The target is a DUF7758 domain-containing protein from Spirurina, possibly a single domain of it: MRRKVIFASVVFFFKYFPFKGDNWNANDLFRFQYGCFDGVEADELREICEEWLNRLYAIPKKYCYLAWYASAIYACFYRIAPLITDIDDKKDLWQDVKREYAEIMQMGRRIWRRPTHPSRLRVVYDLGMLCVRFNELHVSS

The starting design is a 65-residue minibinder: MEKIDKLIDIIVEDAKELLKAGNIEAVNVLLAILEFIKKDFADIPSIKEKAEEGEKEIKKLKKES

In silico complex, binder last:
């Protein structure tokens, strides 16, 4: 069967990042996932991140869990950025980042109407961090 | 069709709203994001210029607030 429920792809993503404890939520799982990639070779980690990015890109952002989506895609972008050494591939990835954040921020203006809403601010800070991470790779190489 | 133009527009709009709300820290992060966009797209003058114009507008409003 096709992946007929985009939400099922999100649930599958959580299965790769188990959270120790009796409860889980999207924010906890994404904060934990930095450790879930430890020990994975760079090429394999890149493939995992690309696969999950493609699944996330396919999810309509109409879900009531936009904050979860933003956290999930941030973690993937953050992890994959240092793994991309080819300049054309890096430009392609940055195009994906700008598309996704334009959509997330646009929807966030409707869902989190207050400009200082914690989720809107988190998105701003996360995008700022991605800019640093991508620029660090340009500068240091 | 580049999505970066849309992202710059949203950043400028959000910065204006955050200035009205008094959250200068978030405005400074948005300015930093524009600075990185400027550098990352230095080889595409139209994007660099748009980011520079947005940066100038936010800084002008910040000075006036």
């Amino acid at each position: 069967m096709r992946r007929k429920v985009i939400f099922a792809s999100v649930v599958f993503f959580f299965k790769y990042f188990p959270f120790k404890g009796d409860n889980w939520n999207a924010n906890d799982l994404f904060r934990f996932q930095y450790g879930c990639f430890d020990g994975v070779e760079a090429d394999e980690l890149r493939e995992i991140c690309e696969e999950w990015l493609n699944r996330l890109y396919a999810i309509p952002k109409k879900y009531c869990y936009l904050a979860w989506y933003a956290s999930a895609i941030y973690a993937c972008f953050y992890r994959i950025a240092p793994l991309i050494t080819d300049i054309d591939d890096k430009k392609d990835l940055w195009q994906d980042v700008k598309r996704e954040y334009a959509e997330i921020m646009q929807m966030g203006r409707r869902i989190w109407r207050r400009p200082t809403h914690p989720s809107r601010l988190r998105v701003v800070y996360d995008l700022g961090m991605l800019c640093v991470r991508f620029n660090e790779l340009h500068v240091s190489s | 069709m580049e999505k970066i133009d849309k992202l710059i527009d949203i950043i400028v709009e959000d910065a204006k709203e955050l200035l009205k709300a008094g959250n200068i820290e978030a405005v400074n992060v948005l300015l930093a994001i524009l600075e990185f966009i400027k550098k990352d797209f230095a080889d595409i003058p139209s994007i660099k210029e748009k980011a520079e114009e947005g940066e100038k507008e936010i800084k002008k409003l910040k000075k006036e607030s």

All structures and outcomes here are computed predictions, not measurements.

The first mutant makes two edits to the binder, Glu13Thr and Asp40Leu. Glu13, in helix 1, grazes target Arg109, while Asp40, in helix 2, hydrogen-bonds to target Trp94. This mutant shows greatly reduced predicted binding, so the starting design remains the template, the best design so far. No reliable pose emerges. Leucine's side chain cannot accept a hydrogen bond, which may explain the loss, though Thr13 could contribute.

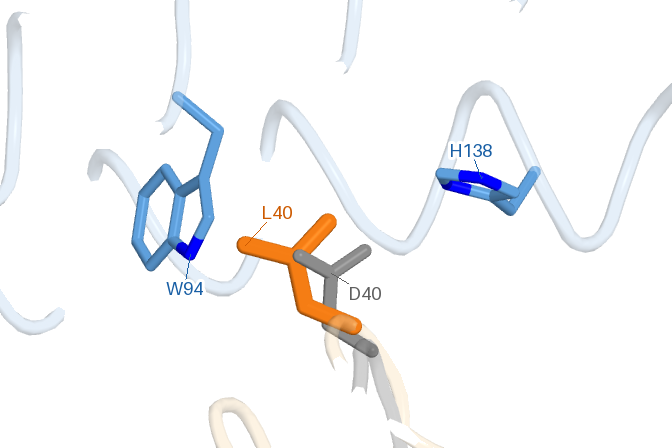
Asp40Leu overlaid on the template's pose near target Trp94 and His138, with the old side chain gray, the new one orange and target residues blue. Dashes in these pictures mark polar contacts in a single prediction; a bond that most other predictions lack is treated as absent in the text.

Leu30Pro and Phe36Met both alter helix 2, where Leu30 rests on target Val124 and Phe36 on target Cys131, Val132 and Asn135. The predicted result is a major setback, and the template stays. The model cannot place this binder with confidence. Proline lacks a backbone amide hydrogen and probably disrupts the helix, but the effect of Met36 cannot be separated from that.

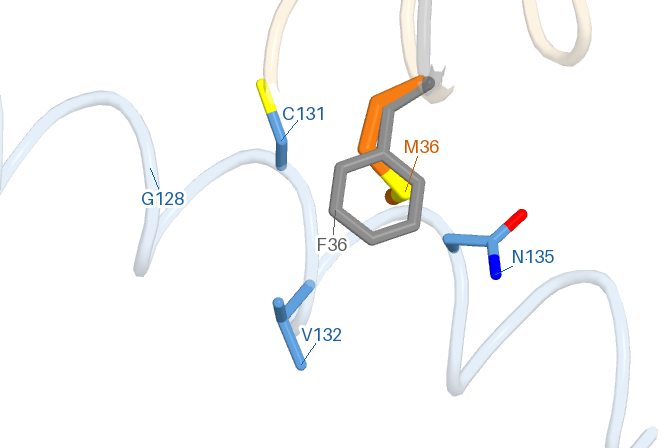
Phe36Met overlaid on the template's pose, beside target Gly128, Cys131, Val132 and Asn135.

Glu25Pro is paired with Ile58Val. Glu25, early in helix 2, brushes target Tyr125, and Ile58, in helix 3, has no lasting contact with the target. With these edits, the template is predicted to be outperformed, and the mutant replaces it. Pro25 still only brushes Tyr125 and Val58 still makes no stable contact, so the contacts do not explain the gain. Proline is generally easier to accommodate at the start of a helix than further along.

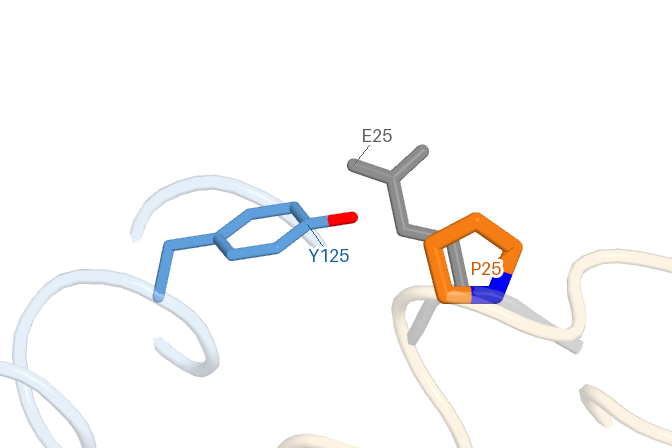
Glu25Pro beside target Tyr125.

Leu18Lys and Ile33Val change two hydrophobic contacts. Leu18, in helix 1, lies against the target's loop residues Pro115 and Thr116, and Ile33, in helix 2, against target Leu127, Gly128 and Cys131. Per the model, the pair probably lowers affinity sharply, and it is dropped. The pose becomes uncertain. Lysine brings charge to a packed site and valine is one carbon shorter than isoleucine, so either could loosen the fit.

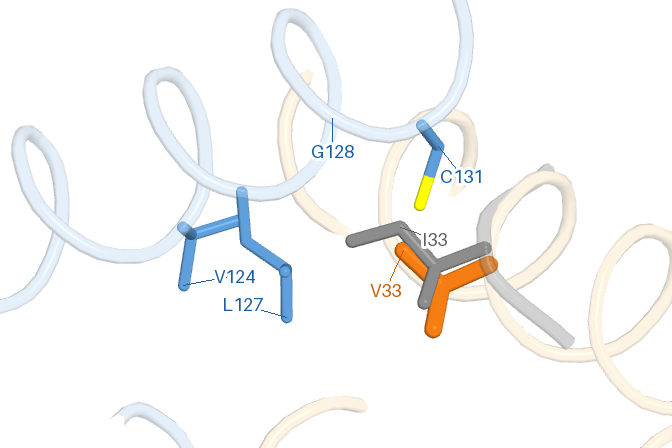
Ile33Val overlaid on the template's pose, among target Val124, Leu127, Gly128 and Cys131.

Leu7Gln comes with Asn23Met. Leu7, in helix 1, sits against target Lys98 and Ala102, while Asn23, in a binder loop, lightly touches target Thr116, Leu121 and Tyr125. In terms of predicted binding, this is a long step backward from the template, which is retained. There is no dependable pose to inspect. A polar amide probably suits the surface around Ala102 poorly, although Met23 may share the blame.

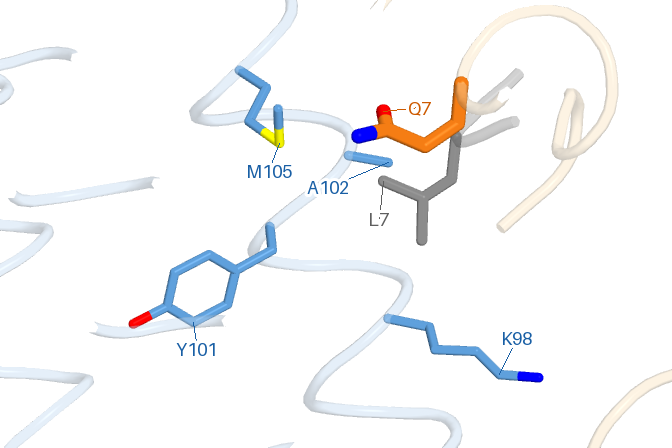
Leu7Gln with target Lys98, Tyr101, Ala102 and Met105.

Leu7Met changes the same leucine, on target Lys98 and Ala102, alongside Ala32Val at a helix 2 position with no regular target contact. The mutant shows improved predicted binding and becomes the template. Met7 packs against target Tyr101, Ala102 and Met105, while Val32 makes no firm contact. Elsewhere, binder Asp14 gains packing on target Pro115 but loses its salt bridge to target Arg109, and binder Glu17 loses its bridges to target Arg109 and Arg120. Flexible, nonpolar methionine plausibly fits the hydrophobic patch well enough to offset these losses, though an indirect effect of Val32 is possible.

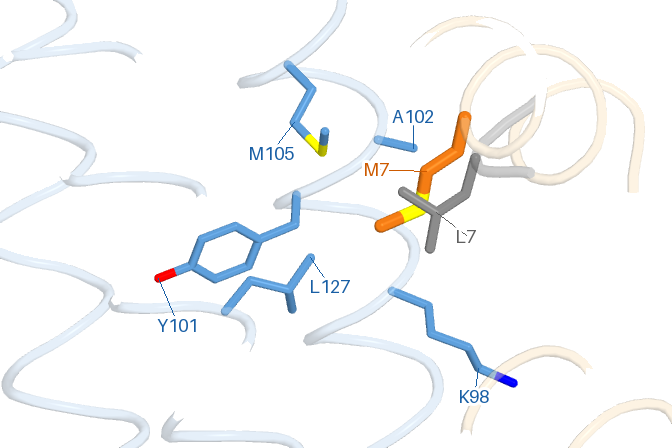
Leu7Met among target Lys98, Tyr101, Ala102, Met105 and Leu127.

Glu17Lys and Phe41Arg add positive charge to the binder. Glu17, in helix 1, leans on target Pro115, and Phe41, in helix 2, on target Lys98. The model counts this as a setback, and neither edit is kept. The binder adopts a different pose, in which Lys17 has no consistent contact. Arg41 hydrogen-bonds to target Thr116, including its backbone, but packs against the like-charged target Arg114. The original site, lined with target Lys98, Arg109 and Arg120, may repel the added charge.

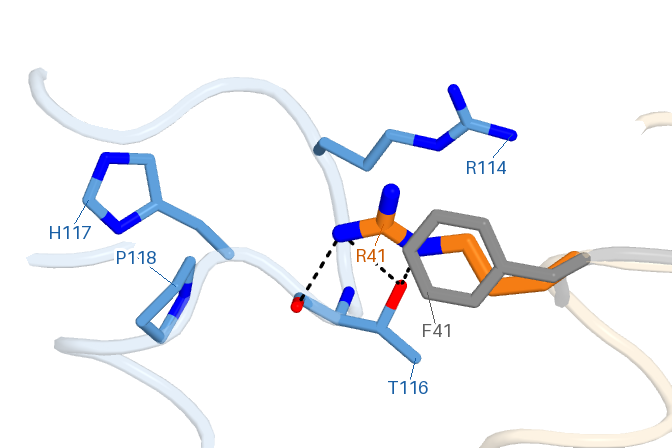
Phe41Arg with the old binder overlaid on the new pose, near target Arg114, Thr116, His117 and Pro118.

The next mutant combines Ile10Lys with Phe36Met. In the template, Ile10 of helix 1 nestles against target Met105, Gln106 and Arg109, and Phe36 contacts target Cys131 and Asn135. If these edits go ahead, the template is expected to be by far the better binder, so it stays. No convincing pose is found. Lys10 would replace hydrophobic packing with a positive charge beside Arg109. However, Met36 now appears in two losing mutants and may also be costly.

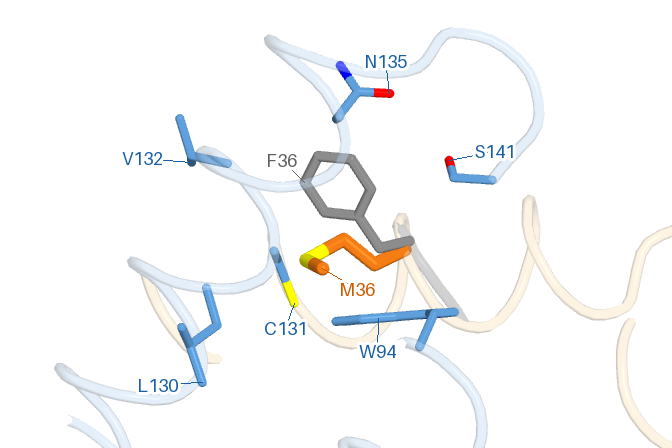
Phe36Met overlaid on the template's pose, with target Trp94, Cys131, Val132 and Asn135 among its neighbours.

Glu13Tyr and Phe36Gln act on separate helices. Glu13 by now forms a salt bridge with target Arg109, and Phe36 lies on target Cys131 and Asn135. Per the model, these edits probably boost affinity, and both enter the template. Tyr13 gives up the salt bridge and packs on target Pro115. Gln36 keeps both of phenylalanine's partners, reaches target Trp94 and hydrogen-bonds to Asn135. An amide can pair with asparagine as phenylalanine and methionine cannot, which may underlie the gain, though the two edits arrive together.

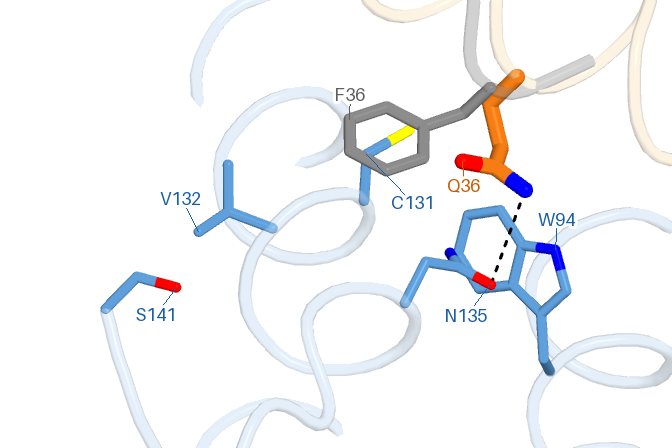
Phe36Gln near target Trp94, Cys131, Val132 and Asn135.

Lys6His accompanies Asp40Gln. Lys6, in helix 1, just reaches target Gln106. Asp40 hydrogen-bonds to target Trp94 and, in this template, also packs against target Lys98 and forms a salt bridge with it. For modelled binding, the mutant is a large step backward, and it is discarded. Its placement on the target is unresolved. Glutamine can hydrogen-bond but is longer and uncharged, so losing the salt bridge is a likely cause, with the role of His6 unknown.

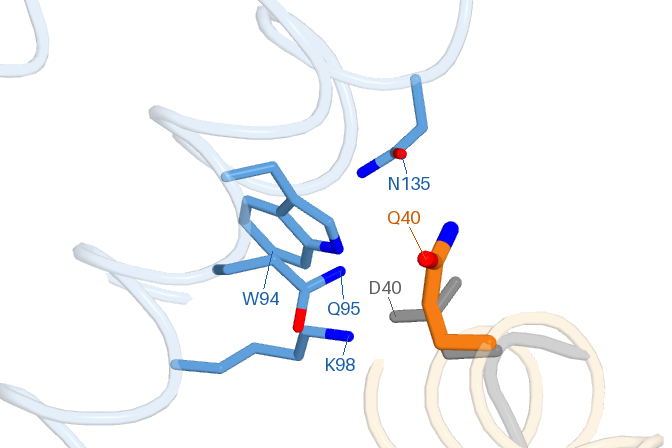
Asp40Gln overlaid on the template's pose, near target Trp94, Gln95, Lys98 and Asn135.

Lys3Asp and Asp40Lys reverse two charges. Lys3, in helix 1, skims target Ala102, while Asp40 holds target Trp94 and Lys98. The mutant shows much weaker predicted binding, leaving the template unchanged. The model settles on no trustworthy pose. Lys40 would face a like charge in Lys98. Leucine, glutamine and lysine at binder position 40 all appear in heavy losses, suggesting a need for the acid, although each comes with a second edit.

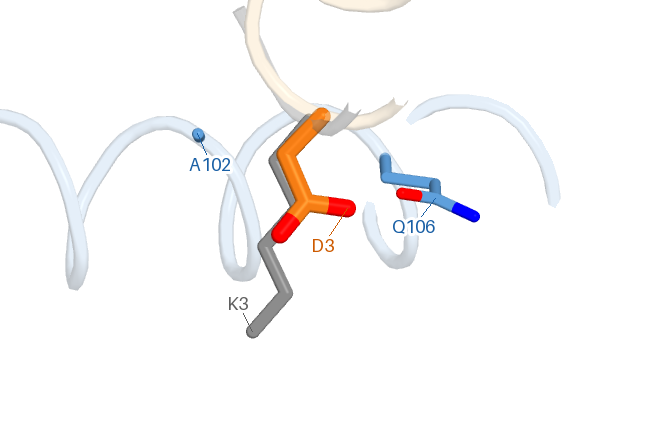
Lys3Asp overlaid on the template's pose, beside target Ala102 and Gln106.

Tyr13Glu and Pro25Glu restore two starting residues. Tyr13 rests on target Pro115, and Pro25 has a glancing contact with target Tyr125. Overall, the predicted change is about neutral, and the template keeps Tyr13 and Pro25. Glu13 regains its salt bridge with target Arg109 and Glu25 packs on Tyr125, while binder Ile33 loses contact with target Cys131. Both edited positions seem to allow alternatives. This hints that Gln36 and Val58 matter to the earlier gains, though the two reversions could also cancel out.

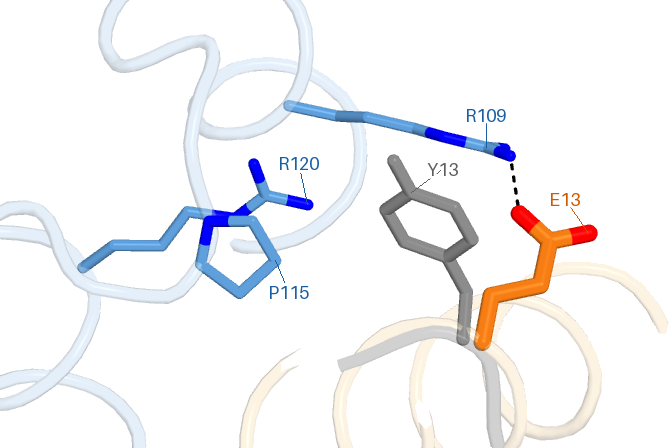
Tyr13Glu with target Arg109, Pro115 and Arg120.

Lys3Ile and Glu17Val replace charged residues in helix 1 with branched hydrophobic ones. Lys3 is at the edge of target Ala102, and Glu17 packs on target Pro115. With these edits, the template is expected to be roughly matched, and it is kept. Ile3 grazes target Gln106, and Val17 maintains the Pro115 contact. Position 3 appears peripheral, and position 17 seems able to pack on the proline without carrying a charge.

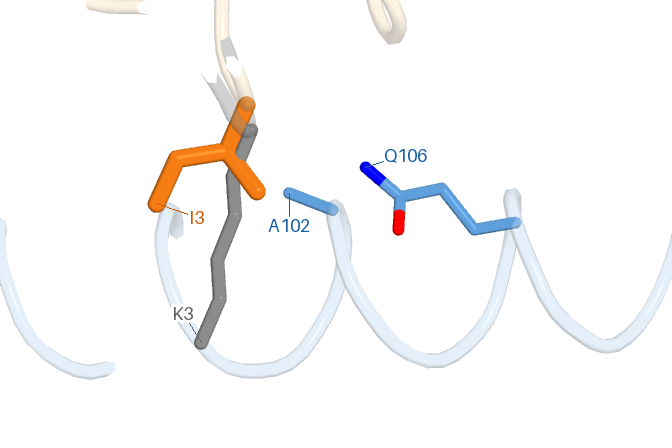
Lys3Ile near target Ala102 and Gln106.

Lys6Leu is tested with Glu17Asp. Lys6 has only a faint contact with target Gln106, and Glu17 lies against target Pro115. Per the model, affinity probably falls steeply, and the edits are set aside. No pose is well supported. Aspartate offers less nonpolar surface for the proline than glutamate or valine, and it favors helices less than glutamate does. Lys6 may also matter more than its slight contact suggests.

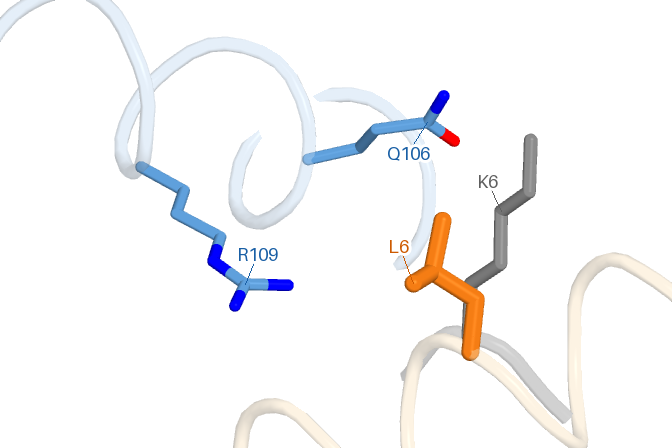
Lys6Leu overlaid on the template's pose, beside target Gln106 and Arg109.

Ile10Met and Leu18Ala keep both sites nonpolar. Ile10 sits on target Met105, Gln106 and Arg109, and Leu18 on target Pro115, Thr116 and Leu121. In computed binding, the mutant falls far behind the template and is not carried forward. The model gives no clear binding position. Alanine removes most of leucine's packing surface, and methionine lacks isoleucine's branched shape. Along with the lysine edits at these positions, this suggests that size and shape matter as well as hydrophobicity.

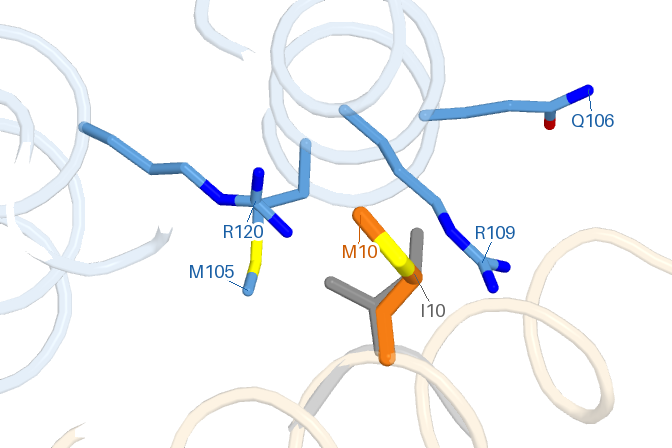
Ile10Met overlaid on the template's pose, among target Met105, Gln106, Arg109 and Arg120.

Lys6Ile and Met7Lys alter neighbours in helix 1. Lys6 brushes target Gln106, while Met7 covers target Tyr101, Ala102 and Met105. The mutant shows sharply reduced predicted binding, and the template stands. Its pose is too uncertain to interpret. Lysine resembles methionine in length, but its charged tip is probably unwelcome on this hydrophobic patch. Ile6 may add to the cost.

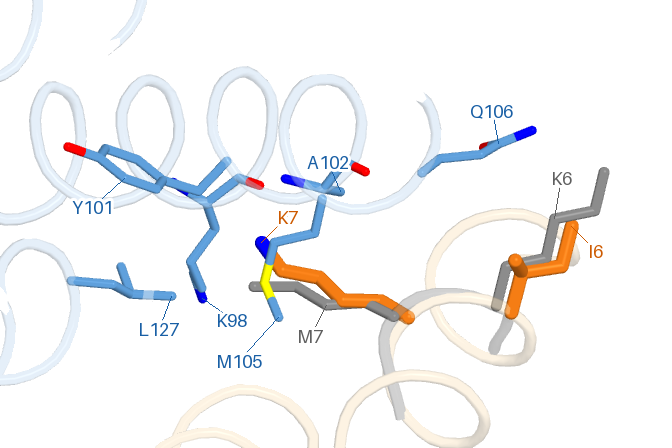
Met7Lys and Lys6Ile overlaid on the template's pose, near target Lys98, Tyr101, Ala102, Met105 and Gln106.

Met7Lys is next paired with Val32Ala. Met7 has the same three partners, and Val32 now lightly touches target Cys131. The prediction is a severe setback, so the template is unchanged. Again no credible pose results. Ala32 is compatible with the interface in earlier designs, which makes Lys7 the likelier cause.

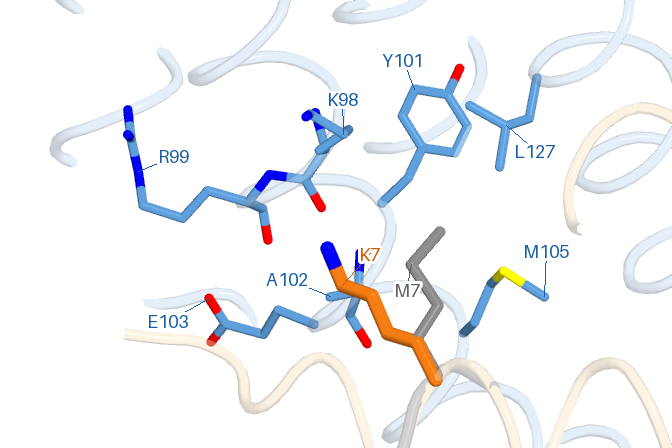
Met7Lys overlaid on the template's pose, with target Lys98, Tyr101, Ala102 and Met105 among the surrounding residues.

Another mutant joins Met7Lys to Gln36Phe. Met7 lies on the patch around target Ala102, while Gln36 contacts target Trp94, Cys131 and Asn135 and hydrogen-bonds to Asn135. If these edits go ahead, the template is predicted to be much the stronger binder, and it is retained. The model again fails to place the mutant reliably. Phenylalanine would forfeit the hydrogen bond, but earlier templates carry it. Lys7, shared by three heavy losses with different partners, is the stronger suspect.

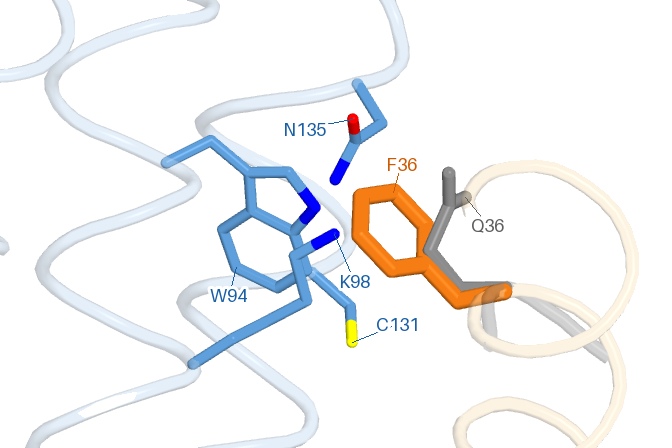
Gln36Phe overlaid on the template's pose, near target Trp94, Lys98, Cys131 and Asn135.

The best design overall carries Leu7Met, Glu13Tyr, Glu25Pro, Ala32Val, Phe36Gln and Ile58Val. It has a confidently modelled interface and is predicted to bind far better than the starting design. Its sequence is: MEKIDKMIDIIVYDAKELLKAGNIPAVNVLLVILEQIKKDFADIPSIKEKAEEGEKEVKKLKKES

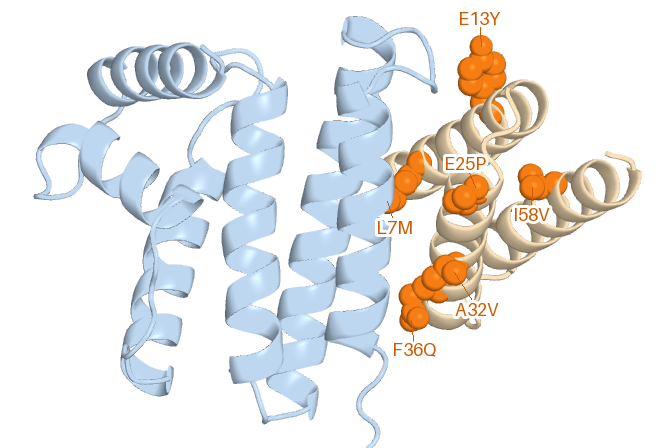
The final complex, with the target pale blue, the binder pale orange and the side chains that differ from the start as orange spheres.

The predictions favor a binder that lays hydrophobic side chains from two helices across this target, with the caveat that every edit is tested as part of a pair. On helix 1, they favor methionine at position 7 against target Tyr101, Ala102 and Met105, isoleucine at 10 against target Met105, Gln106 and Arg109, and leucine at 18 against target Pro115, Thr116 and Leu121. On helix 2, binder Val29, Leu30 and Ile33 cover the target surface from Val124 to Cys131.

Polar contacts complete the modelled interface. Binder Gln36 hydrogen-bonds to target Asn135, and binder Asp40 engages target Trp94 and Lys98. Binder Asp14, which is never edited, forms a salt bridge with target Arg120. There appears to be some freedom in the binder, with lysine or isoleucine at 3, tyrosine or glutamate at 13, glutamate or valine at 17, and proline or glutamate at 25.

The predictions argue against polar or charged side chains at binder position 7, lysine or altered shapes at 10 and 18, proline within helix 2 at 30, and any loss of the acid at 40. They also discourage extra positive charge facing the target's lysine and arginines. Replacing binder Lys6 or placing methionine at 36 calls for caution, since both occur only in losing mutants.